# An antibody against chorismate mutase

Our target is a chorismate mutase from Rhodomicrobium, an enzyme that converts chorismate to prephenate. The site is mostly helical, with exposed hydrophobic side chains among charged and polar ones.

The target sequence: MTTPRKAADCENMDQVRVEIDRVDDAILDLVAERFSYVDRAWQLKKNTHEATVPWRIRQVIDRVEARAKERDLPPELAVALWRQMIGWFIQYEEEKLAKRGEPKD

The starting antibody Fv: VH: EVKLVESGGGLGQPGGSLRLSCATSGFSSDLFLTNWARQPPGKALEWLGFILVFKPFSTTEYSASVKGRFTISRDNSQGILYLQMNTLRAEDSATYYCARDDFNSSDYWGQGTSVTVSS VL: DVLMTQTPLSLPVSLGDQASISCRFSQSLEDSDGDSYLEWYLQKSGQSPKLLIYKASNRASGVPDRFSGSGSGTDFTLKISRVEAEDLGVYYCFQTFHIPFTFGGGTKLEIK

Computed backbone of the complex, before any changes:
Amino acid sequence: MTTPRKAADCENMDQVRVEIDRVDDAILDLVAERFSYVDRAWQLKKNTHEATVPWRIRQVIDRVEARAKERDLPPELAVALWRQMIGWFIQYEEEKLAKRGEPKD
Amino acid sequence: EVKLVESGGGLGQPGGSLRLSCATSGFSSDLFLTNWARQPPGKALEWLGFILVFKPFSTTEYSASVKGRFTISRDNSQGILYLQMNTLRAEDSATYYCARDDFNSSDYWGQGTSVTVSS
Amino acid sequence: DVLMTQTPLSLPVSLGDQASISCRFSQSLEDSDGDSYLEWYLQKSGQSPKLLIYKASNRASGVPDRFSGSGSGTDFTLKISRVEAEDLGVYYCFQTFHIPFTFGGGTKLEIK
């Protein structure tokens, strides 16, 4: 295991690609962890109506926009990525809740 | 150039049906929520329900006042939203609005469409 | 279900007066970040509602700074520091934290 090279210290594209590949693996690890909490969340919910949390969607998008600005990351990129993940995870939760055979309201 | 336009209002019969449309243009989001609301003449706004769209899928929620009689839906190919109003009653007479929330600082309303249910 | 009360129902004013409108709820509208999901709308005669305030205290684009929203949790206030003729109409609060979503009963701001 080698110490990560800072972006400013990269001298060629091979060095850049090595660090991008390392970062991509770290991003995948964190997305997998995020998914594990989504997977737990549907198990705790009573029905498909609980998969719909509009205020939480707004909260997450607002956080991501603000946190991207703080990190000099384009906010429009971060918001686009999180919108895709949120939509996919809502579908996942609804599909799981539907297959479980939910109690009638 | 973002726009919502309701249509399909008019005169209905008690026990009959009407279908309202909410046409949208200038929107590019794959994740959004659209509310339906109504306002009887001289009365307060009343929330009826929403459709949450996370393309290509959607889910709906309804107020108790219309649940089981009204259905909100979306035409996947045209991006038109519908409010199907069944078992009409005199108290359903109102101006009907759609209002879109893209989960940002903006909010968009149509101009409304009028429904009158004859007694 | 969340119970709510908007007061007053009618608010007669003279132009230039300060106006204050209240909405109160039986349950908190506040998330874990301290944001409350409460919006204020103005509806002028014959028009659709127009957003004034979102998340309790944030002015929507193009809304004059004489409008201010305050409060959190269960108690919210809209203030107009100097009422102008274009401010007349019916004001609604609208909560989007609890399903079902709910509008306040409205406050008609009108000339004395």
């Amino acid at each position: 295991m080698t110490t990560p090279r800072k972006a400013a210290d990269c001298e060629n594209m091979d060095q850049v690609r090595v660090e991008i590949d390392r970062v991509d693996d770290a991003i995948l690890d964190l997305v997998a962890e995020r998914f594990s909490y989504v997977d737990r969340a549907w198990q705790l919910k009573k029905n498909t109506h609980e998969a719909t949390v509009p205020w939480r969607i707004r909260q997450v998008i607002d956080r991501v926009e603000a946190r991207a600005k703080e990190r000099d990351l384009p906010p429009e990129l971060a918001v686009a990525l999180w919108r895709q993940m949120i939509g996919w995870f809502i579908q996942y939760e609804e599909e799981k809740l539907a297959k479980r055979g939910e109690p009638k309201d | 150039e973002v726009k919502l336009v309701e249509s399909g209002g008019g005169l209905g019969q008690p026990g009959g049906s009407l279908r309202l449309s909410c046409a949208t243009s200038g929107f590019s989001s794959d994740l959004f929520l659209t509310n339906w609301a109504r306002q009887p003449p001289g009365k307060a706004l009343e929330w009826l329900g929403f459709i949450l769209v996370f393309k290509p899928f959607s889910t709906t929620e309804y107020s108790a006042s219309v649940k089981g009689r009204f259905t909100i839906s979306r035409d996947n190919s045209q991006g038109i939203l519908y409010l199907q109003m069944n078992t009409l009653r005199a108290e359903d007479s109102a101006t009907y609005y759609c209002a879109r929330d893209d989960f940002n600082s903006s909010d968009y309303w149509g101009q409304g469409t009028s429904v009158t249910v004859s007694s | 279900d969340v119970l709510m009360t908007q007061t007053p129902l009618s608010l007669p004013v003279s132009l230039g007066d300060q106006a204050s409108i209240s909405c109160r709820f039986s349950q908190s509208l506040e998330d874990s970040d301290g944001d409350s999901y409460l919006e204020w709308y103005l509806q002028k005669s014959g028009q659709s509602p127009k957003l004034l305030i979102y998340k309790a205290s944030n002015r929507a684009s193009g809304v004059p700074d004489r409008f201010s929203g305050s409060g959190s949790g269960t108690d919210f206030t809209l203030k107009i520091s100097r009422v102008e003729a274009e401010d007349l109409g019916v004001y609604y609060c609208f909560q989007t934290f609890h399903i079902p979503f709910t509008f306040g009963g409205g406050t008609k701001l009108e000339i004395k």

Every structure and verdict here is a computed prediction, with no affinity measured. H: and L: mark the binder's heavy and light chains, each numbered sequentially, and unprefixed residues belong to the target.

At the start, the heavy chain covers Pro54, Ile57 and Ile61 and runs along the helix from Arg83 to Glu94. The light chain meets Trp55, Gln59 and Arg63, and both chains touch Arg58. A script picks the swaps, and each trial is compared with the baseline, the best design so far.

## Around Arg58 and Gln59

We begin with H:F57Y/H:N104M/L:S32W, and the modelled interface is about as stable as before. H:Tyr57 rests on Gln91 as phenylalanine did, and H:Met104 keeps the backbone hydrogen bond to Arg58. L:Trp32 gives up a hydrogen bond to Gln59 for packing against Trp55, Arg56 and Gln59, perhaps an even trade. The starting design remains the baseline.

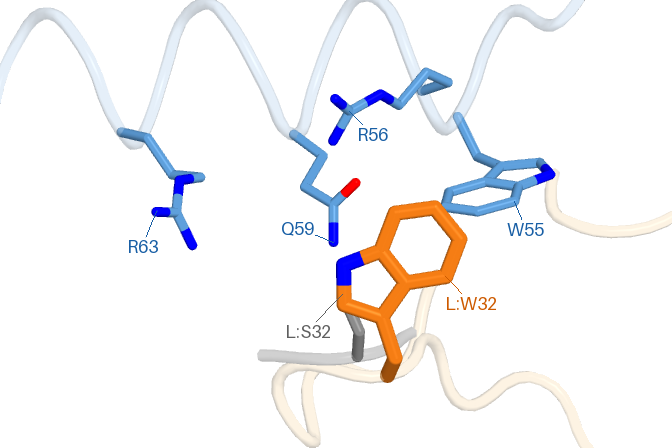
L:S32W beside Trp55, Arg56, Gln59 and Arg63, with the old side chain gray, the new one orange and target residues blue. Only one of the repeated predictions is pictured each time, with dashes for its possible hydrogen bonds; the text counts only contacts that most of the models share.

H:N104T/H:S105D/L:S32D leaves the predicted hold on the target tighter. H:Ser105 only grazed Arg58, whereas aspartate forms a salt bridge with it, despite the like charge of Asp62 nearby. L:Asp32 keeps the hydrogen bond to Gln59 and adds a salt bridge to Arg63, while H:Thr104 preserves the backbone bond. Pairing acids with arginines probably explains the gain, and all three swaps enter the baseline.

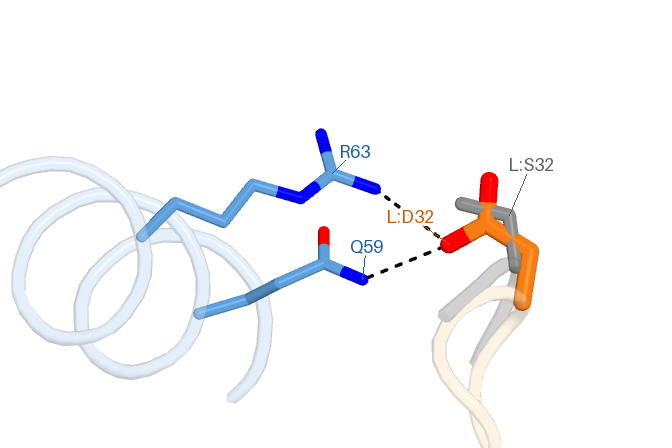
L:S32D with Gln59 and Arg63.

Next comes H:S28T/H:D105R, which seems to hurt predicted binding. Neither residue at H:28 makes steady contact. H:Arg105 leaves Arg58 for salt bridges with Asp62 and Glu65, and H:Asp101 picks up Arg58. Those pairings sound attractive, but a positive charge so near Arg58 may cost more than they return. We keep the baseline.

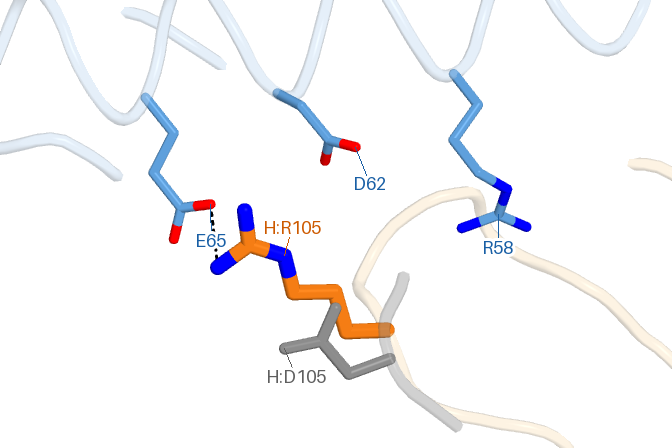
H:D105R with Arg58, Asp62 and Glu65.

With H:T34V/H:T104G/H:S106D/L:F97K, the binder is predicted to rank above the baseline. H:34 and H:106 have no steady target contact before or after. H:Gly104 still bonds to Arg58, since a backbone bond needs no side chain, and L:Lys97 lies against Trp55 as phenylalanine did. The contacts do not explain the gain, and the four swaps go forward together.

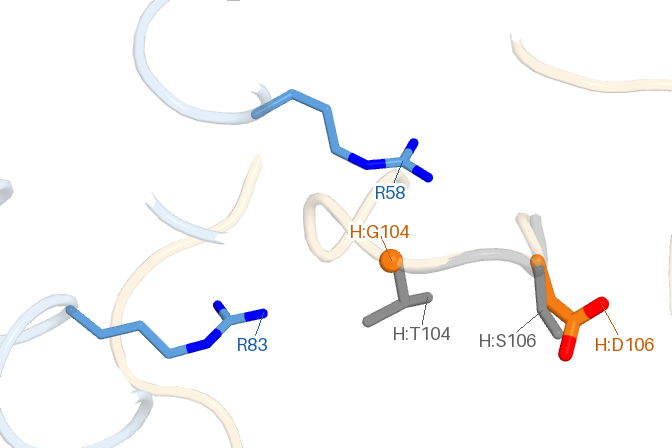
H:T104G and H:S106D with Arg58 and Arg83.

In the model, H:F103T/H:D105E/L:K55R appears to compromise binding severely. H:Phe103 packed against Pro54, Ile57, Arg58 and Ile61, but the small, polar threonine just brushes Arg58. H:Glu105 loses the salt bridge to Arg58, and L:Arg55 loses the one to Asp62. Notice that keeping a charge does not guarantee keeping its partner. The set is dropped.

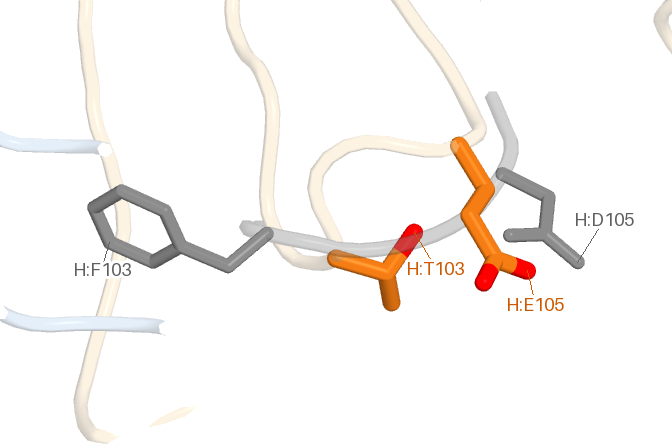
H:F103T and H:D105E, with the old binder laid onto the new pose and no target residue close enough to draw.

## CDR-H2 and the surrounding loops

After H:S29Y/H:F57N/L:Y37M, the predicted interface is much less stable. H:Tyr29 packs on Arg83 where serine made a hydrogen bond. H:Asn57 touches only Gln91, whereas phenylalanine also covered Ile90 and Glu94, and L:Met37 keeps Trp55 but loses Arg58. Giving up two broad aromatic faces may be the cost. The baseline stands.

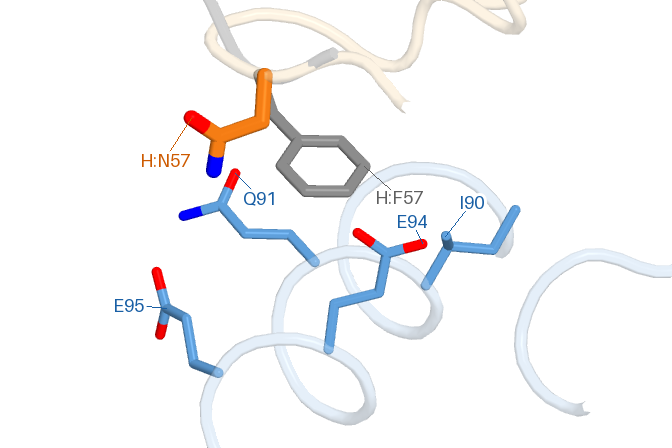
H:F57N with Ile90, Gln91, Glu94 and Glu95.

H:P56D/L:S57T tightens the computed hold. Neither position touches the target steadily, before or after. Next door, H:Lys55 gains a hydrogen bond to Gln84, while H:Phe57 slips off Ile90. Replacing proline may let the loop settle differently, though we cannot separate the two swaps. Both join the baseline.

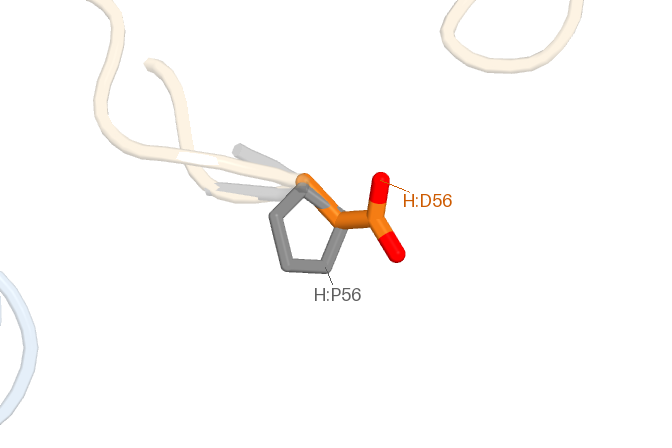
H:P56D, with no target residue close enough to draw.

Now H:S28T/H:D101N/H:D107T/L:D35N, which looks neutral for predicted binding. None of these positions has a steady target contact in either design, so the three acids removed had no lasting partner there to lose. Some contacts shift elsewhere, including the loss of H:Phe103's backbone bond to Arg58. The baseline is unchanged.

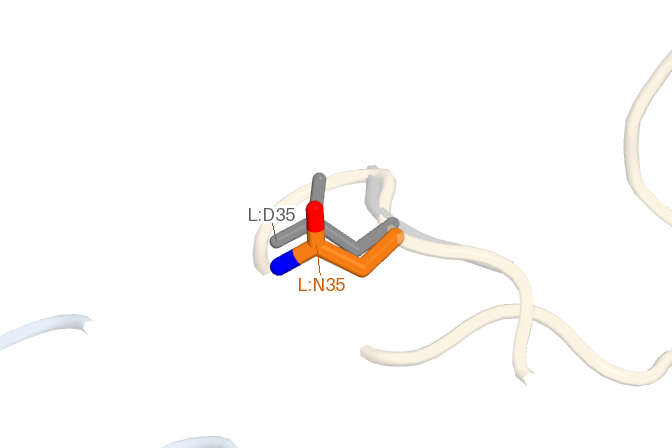
L:D35N, with no target residue near enough to show.

With H:F57T/H:F103L, the prediction puts the binder below the baseline. H:Thr57 still touches Gln91 and Glu94. H:Leu103 keeps only Ile57, losing Pro54, Arg58 and Ile61. Leucine is hydrophobic too, so this patch probably needs the size and shape of the ring, although H:Thr57 may share the blame. Neither swap is kept.

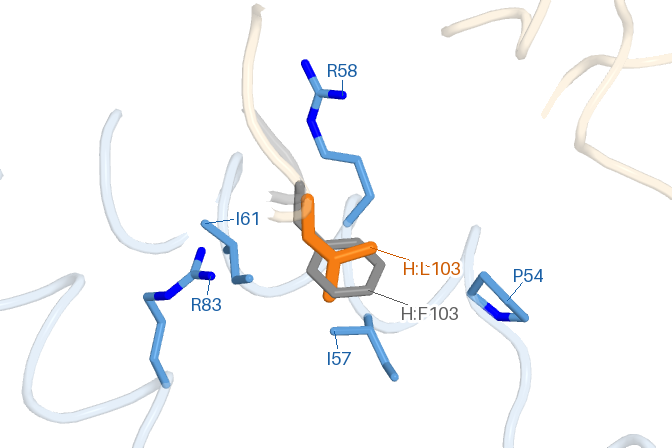
H:F103L with Pro54, Ile57, Arg58 and Ile61.

## Along the helix from Arg83 to Glu94

By the computation, H:F54Q/H:D105S sharply weakens binding. H:Phe54 lay across Gln84, Gly87 and Trp88, and glutamine retains only Gly87. Glycine leaves an open patch on a helix, which a flat ring is well suited to cover. H:Ser105 also gives up the salt bridge to Arg58, though H:Asp101 takes up that arginine. Either loss could matter, and we discard both swaps.

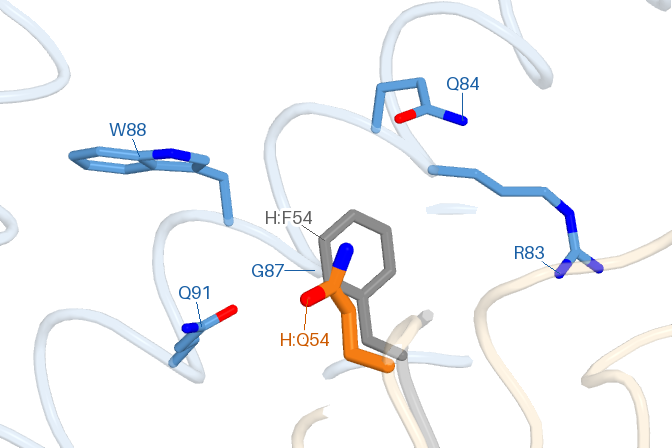
H:F54Q with Gln84, Gly87 and Trp88.

Following H:L52T/H:F54S/H:F57I/H:D102A, the modelled interface is far less stable. H:Thr52 keeps the target's Thr52 but loses Ile57 and Ile90. H:Ser54 touches Gly87 and Ile90, leaving Gln84 and Trp88. H:Ile57 and H:Ala102 preserve their predecessors' contacts, so the likeliest problem is the loss of hydrophobic bulk in CDR-H2. We stay with the baseline.

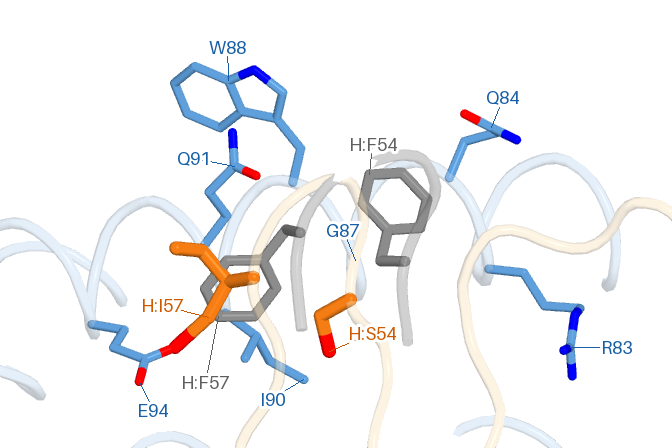
H:F54S and H:F57I with Gln84, Gly87, Trp88, Ile90, Gln91 and Glu94.

H:T59H/H:D102W leaves the predicted hold about as it was. Histidine, like threonine, hydrogen-bonds to Glu94, and it adds packing on Thr52. H:Trp102 keeps the backbone bond to Arg83 and also leans against that residue. The extra contact brings no clear advantage, so neither swap is adopted.

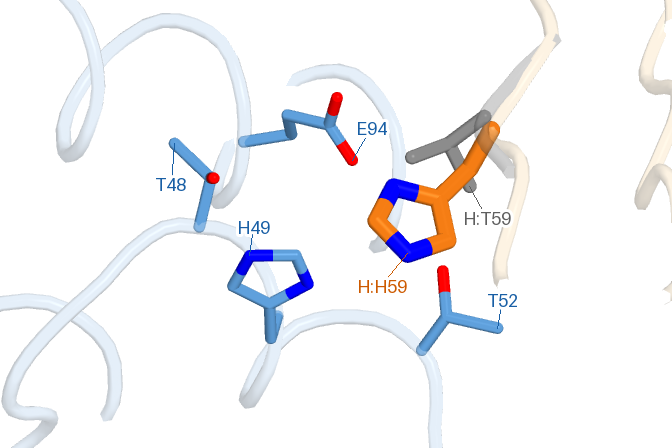
H:T59H with His49, Thr52 and Glu94.

Then H:F57V/L:Y54W, which seems to harm modelled binding. H:Val57 still touches Gln91 and Glu94, and L:Trp54, like the tyrosine before it, only skims the target. However, H:Lys55 loses its hydrogen bond to Gln84 and H:Thr59 its bond to Glu94. The ring at H:57 may help position its neighbors. The baseline holds.

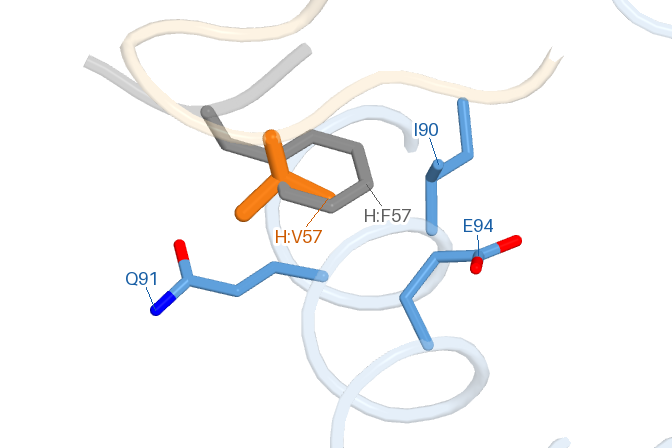
H:F57V with Ile90, Gln91 and Glu94.

With H:T59I/H:D102I/L:Y37L, the binder is expected to rank far below the baseline. H:Ile59 touches Glu94 but has no polar group to bond with it. L:Leu37 keeps Trp55 and loses Arg58, just as methionine did. H:Ile102 retains its backbone bond to Arg83, but H:Ser29 and H:Leu31 lose their bonds to that arginine. The damage looks distributed, and the set is dropped.

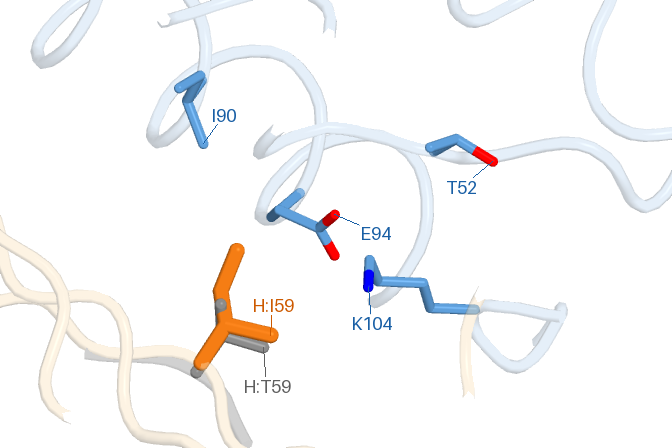
H:T59I with Thr52, Ile90 and Glu94.

## CDR-L1 and the loops facing Arg83

In the calculation, L:D31L/L:D32Y/L:D33Y appears to weaken binding. All three aspartates hydrogen-bonded to Gln59, and the latter two paired with Arg63. Now L:Leu31 touches only Trp55, L:Tyr32 bonds to Gln59 through its backbone, and L:Tyr33 packs on Gln59 and Arg63. Packing seems a poor substitute for charge pairing on this polar surface, so the aspartates stay.

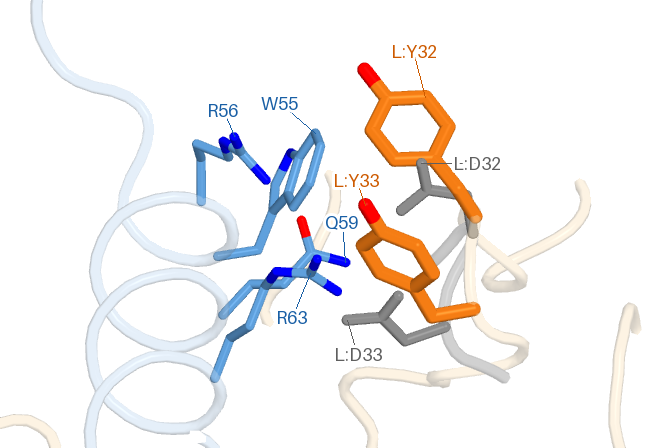
L:D32Y and L:D33Y with Trp55, Arg56, Gln59 and Arg63.

After H:L31N/H:F57V/H:D105T, the computed interface is much less stable. H:Asn31 bonds to the backbone of Arg83 but loses leucine's packing on Arg83 and Ile86. H:Val57 keeps Gln91 and Glu94 and adds Glu95, while uncharged H:Thr105 cannot form the salt bridge to Arg58. Lost packing and lost charge pairing may both contribute. Nothing is carried forward.

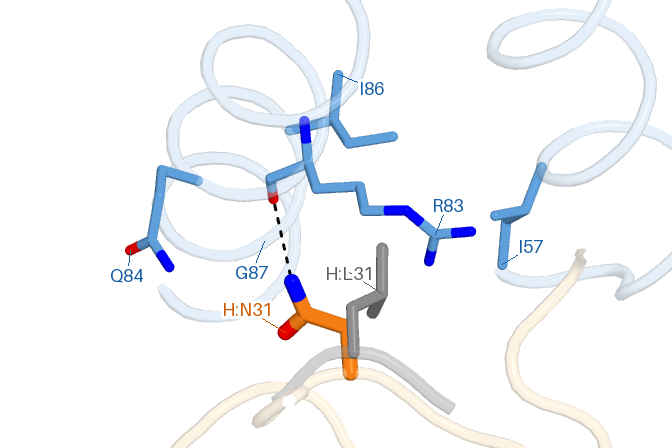
H:L31N with Arg83, Gln84 and Ile86.

H:F57K/H:G104W loosens the predicted hold. H:Lys57 keeps Gln91 but loses Glu94. H:Trp104 reaches Ile61, Glu65, Glu76, Val79 and Arg83, and hydrogen-bonds to Glu65. Yet both H:103 and H:104 lose their backbone bonds to Arg58, and H:Phe103 comes off Ile61. The bulky ring may gain its contacts by displacing the loop. We keep the baseline.

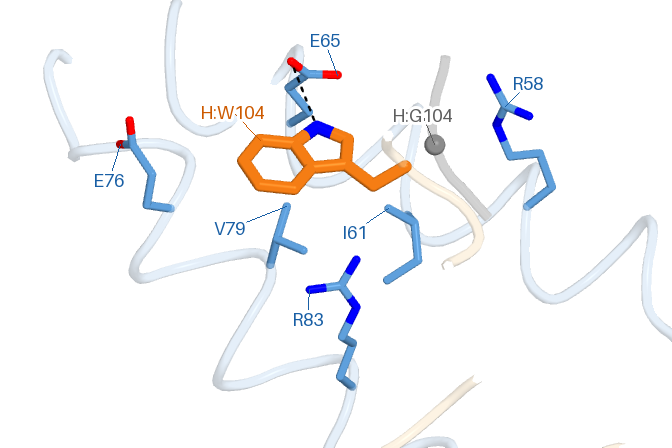
H:G104W with Arg58, Ile61, Glu65, Glu76, Val79 and Arg83.

## The whole interface

The best design overall carries H:T34V/H:P56D/H:N104G/H:S105D/H:S106D/L:S32D/L:S57T/L:F97K. It is predicted to bind far better than the start, with a confidently modelled interface.

Its sequence: VH: EVKLVESGGGLGQPGGSLRLSCATSGFSSDLFLVNWARQPPGKALEWLGFILVFKDFSTTEYSASVKGRFTISRDNSQGILYLQMNTLRAEDSATYYCARDDFGDDDYWGQGTSVTVSS VL: DVLMTQTPLSLPVSLGDQASISCRFSQSLEDDDGDSYLEWYLQKSGQSPKLLIYKATNRASGVPDRFSGSGSGTDFTLKISRVEAEDLGVYYCFQTKHIPFTFGGGTKLEIK

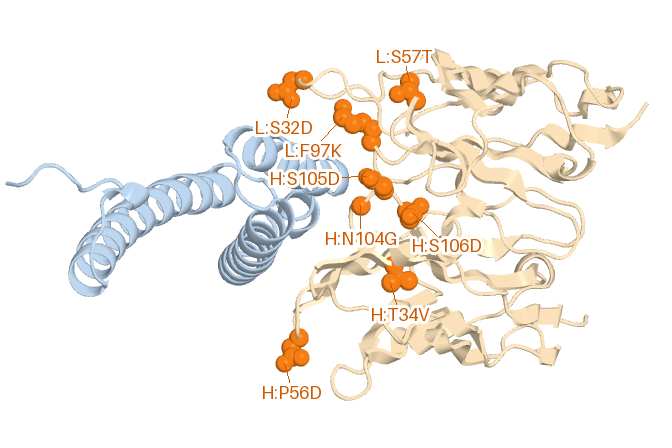
The final complex, with the target pale blue, the binder pale orange and side chains that differ from the start as orange spheres.

So what does this target want? Because swaps came in groups, each preference is an inference. The predictions favor a hydrophobic core, with H:Phe103 over Pro54, Ile57, Arg58 and Ile61, and H:Phe54 across Gly87 and Trp88. Beside them, H:Leu31 and H:Leu52 cover the target's isoleucines. They also favor an aromatic ring at H:57, against Gln91, and tyrosine at L:37, spanning Trp55 and Arg58.

Around that core, they favor aspartate at H:105 for Arg58, aspartates at L:31 to L:33 for Gln59 and Arg63, and a hydrogen-bond donor at H:59 for Glu94. H:102 and H:104 bond through the backbone and accept varied side chains, with glycine at H:104 in the best design.

The predictions argue against replacing the core aromatics with smaller or nonaromatic side chains, removing or lengthening the aspartate at H:105, and crowding H:104 with tryptophan. Above all, they discourage adding contacts at the expense of the salt bridges and close packing already in place.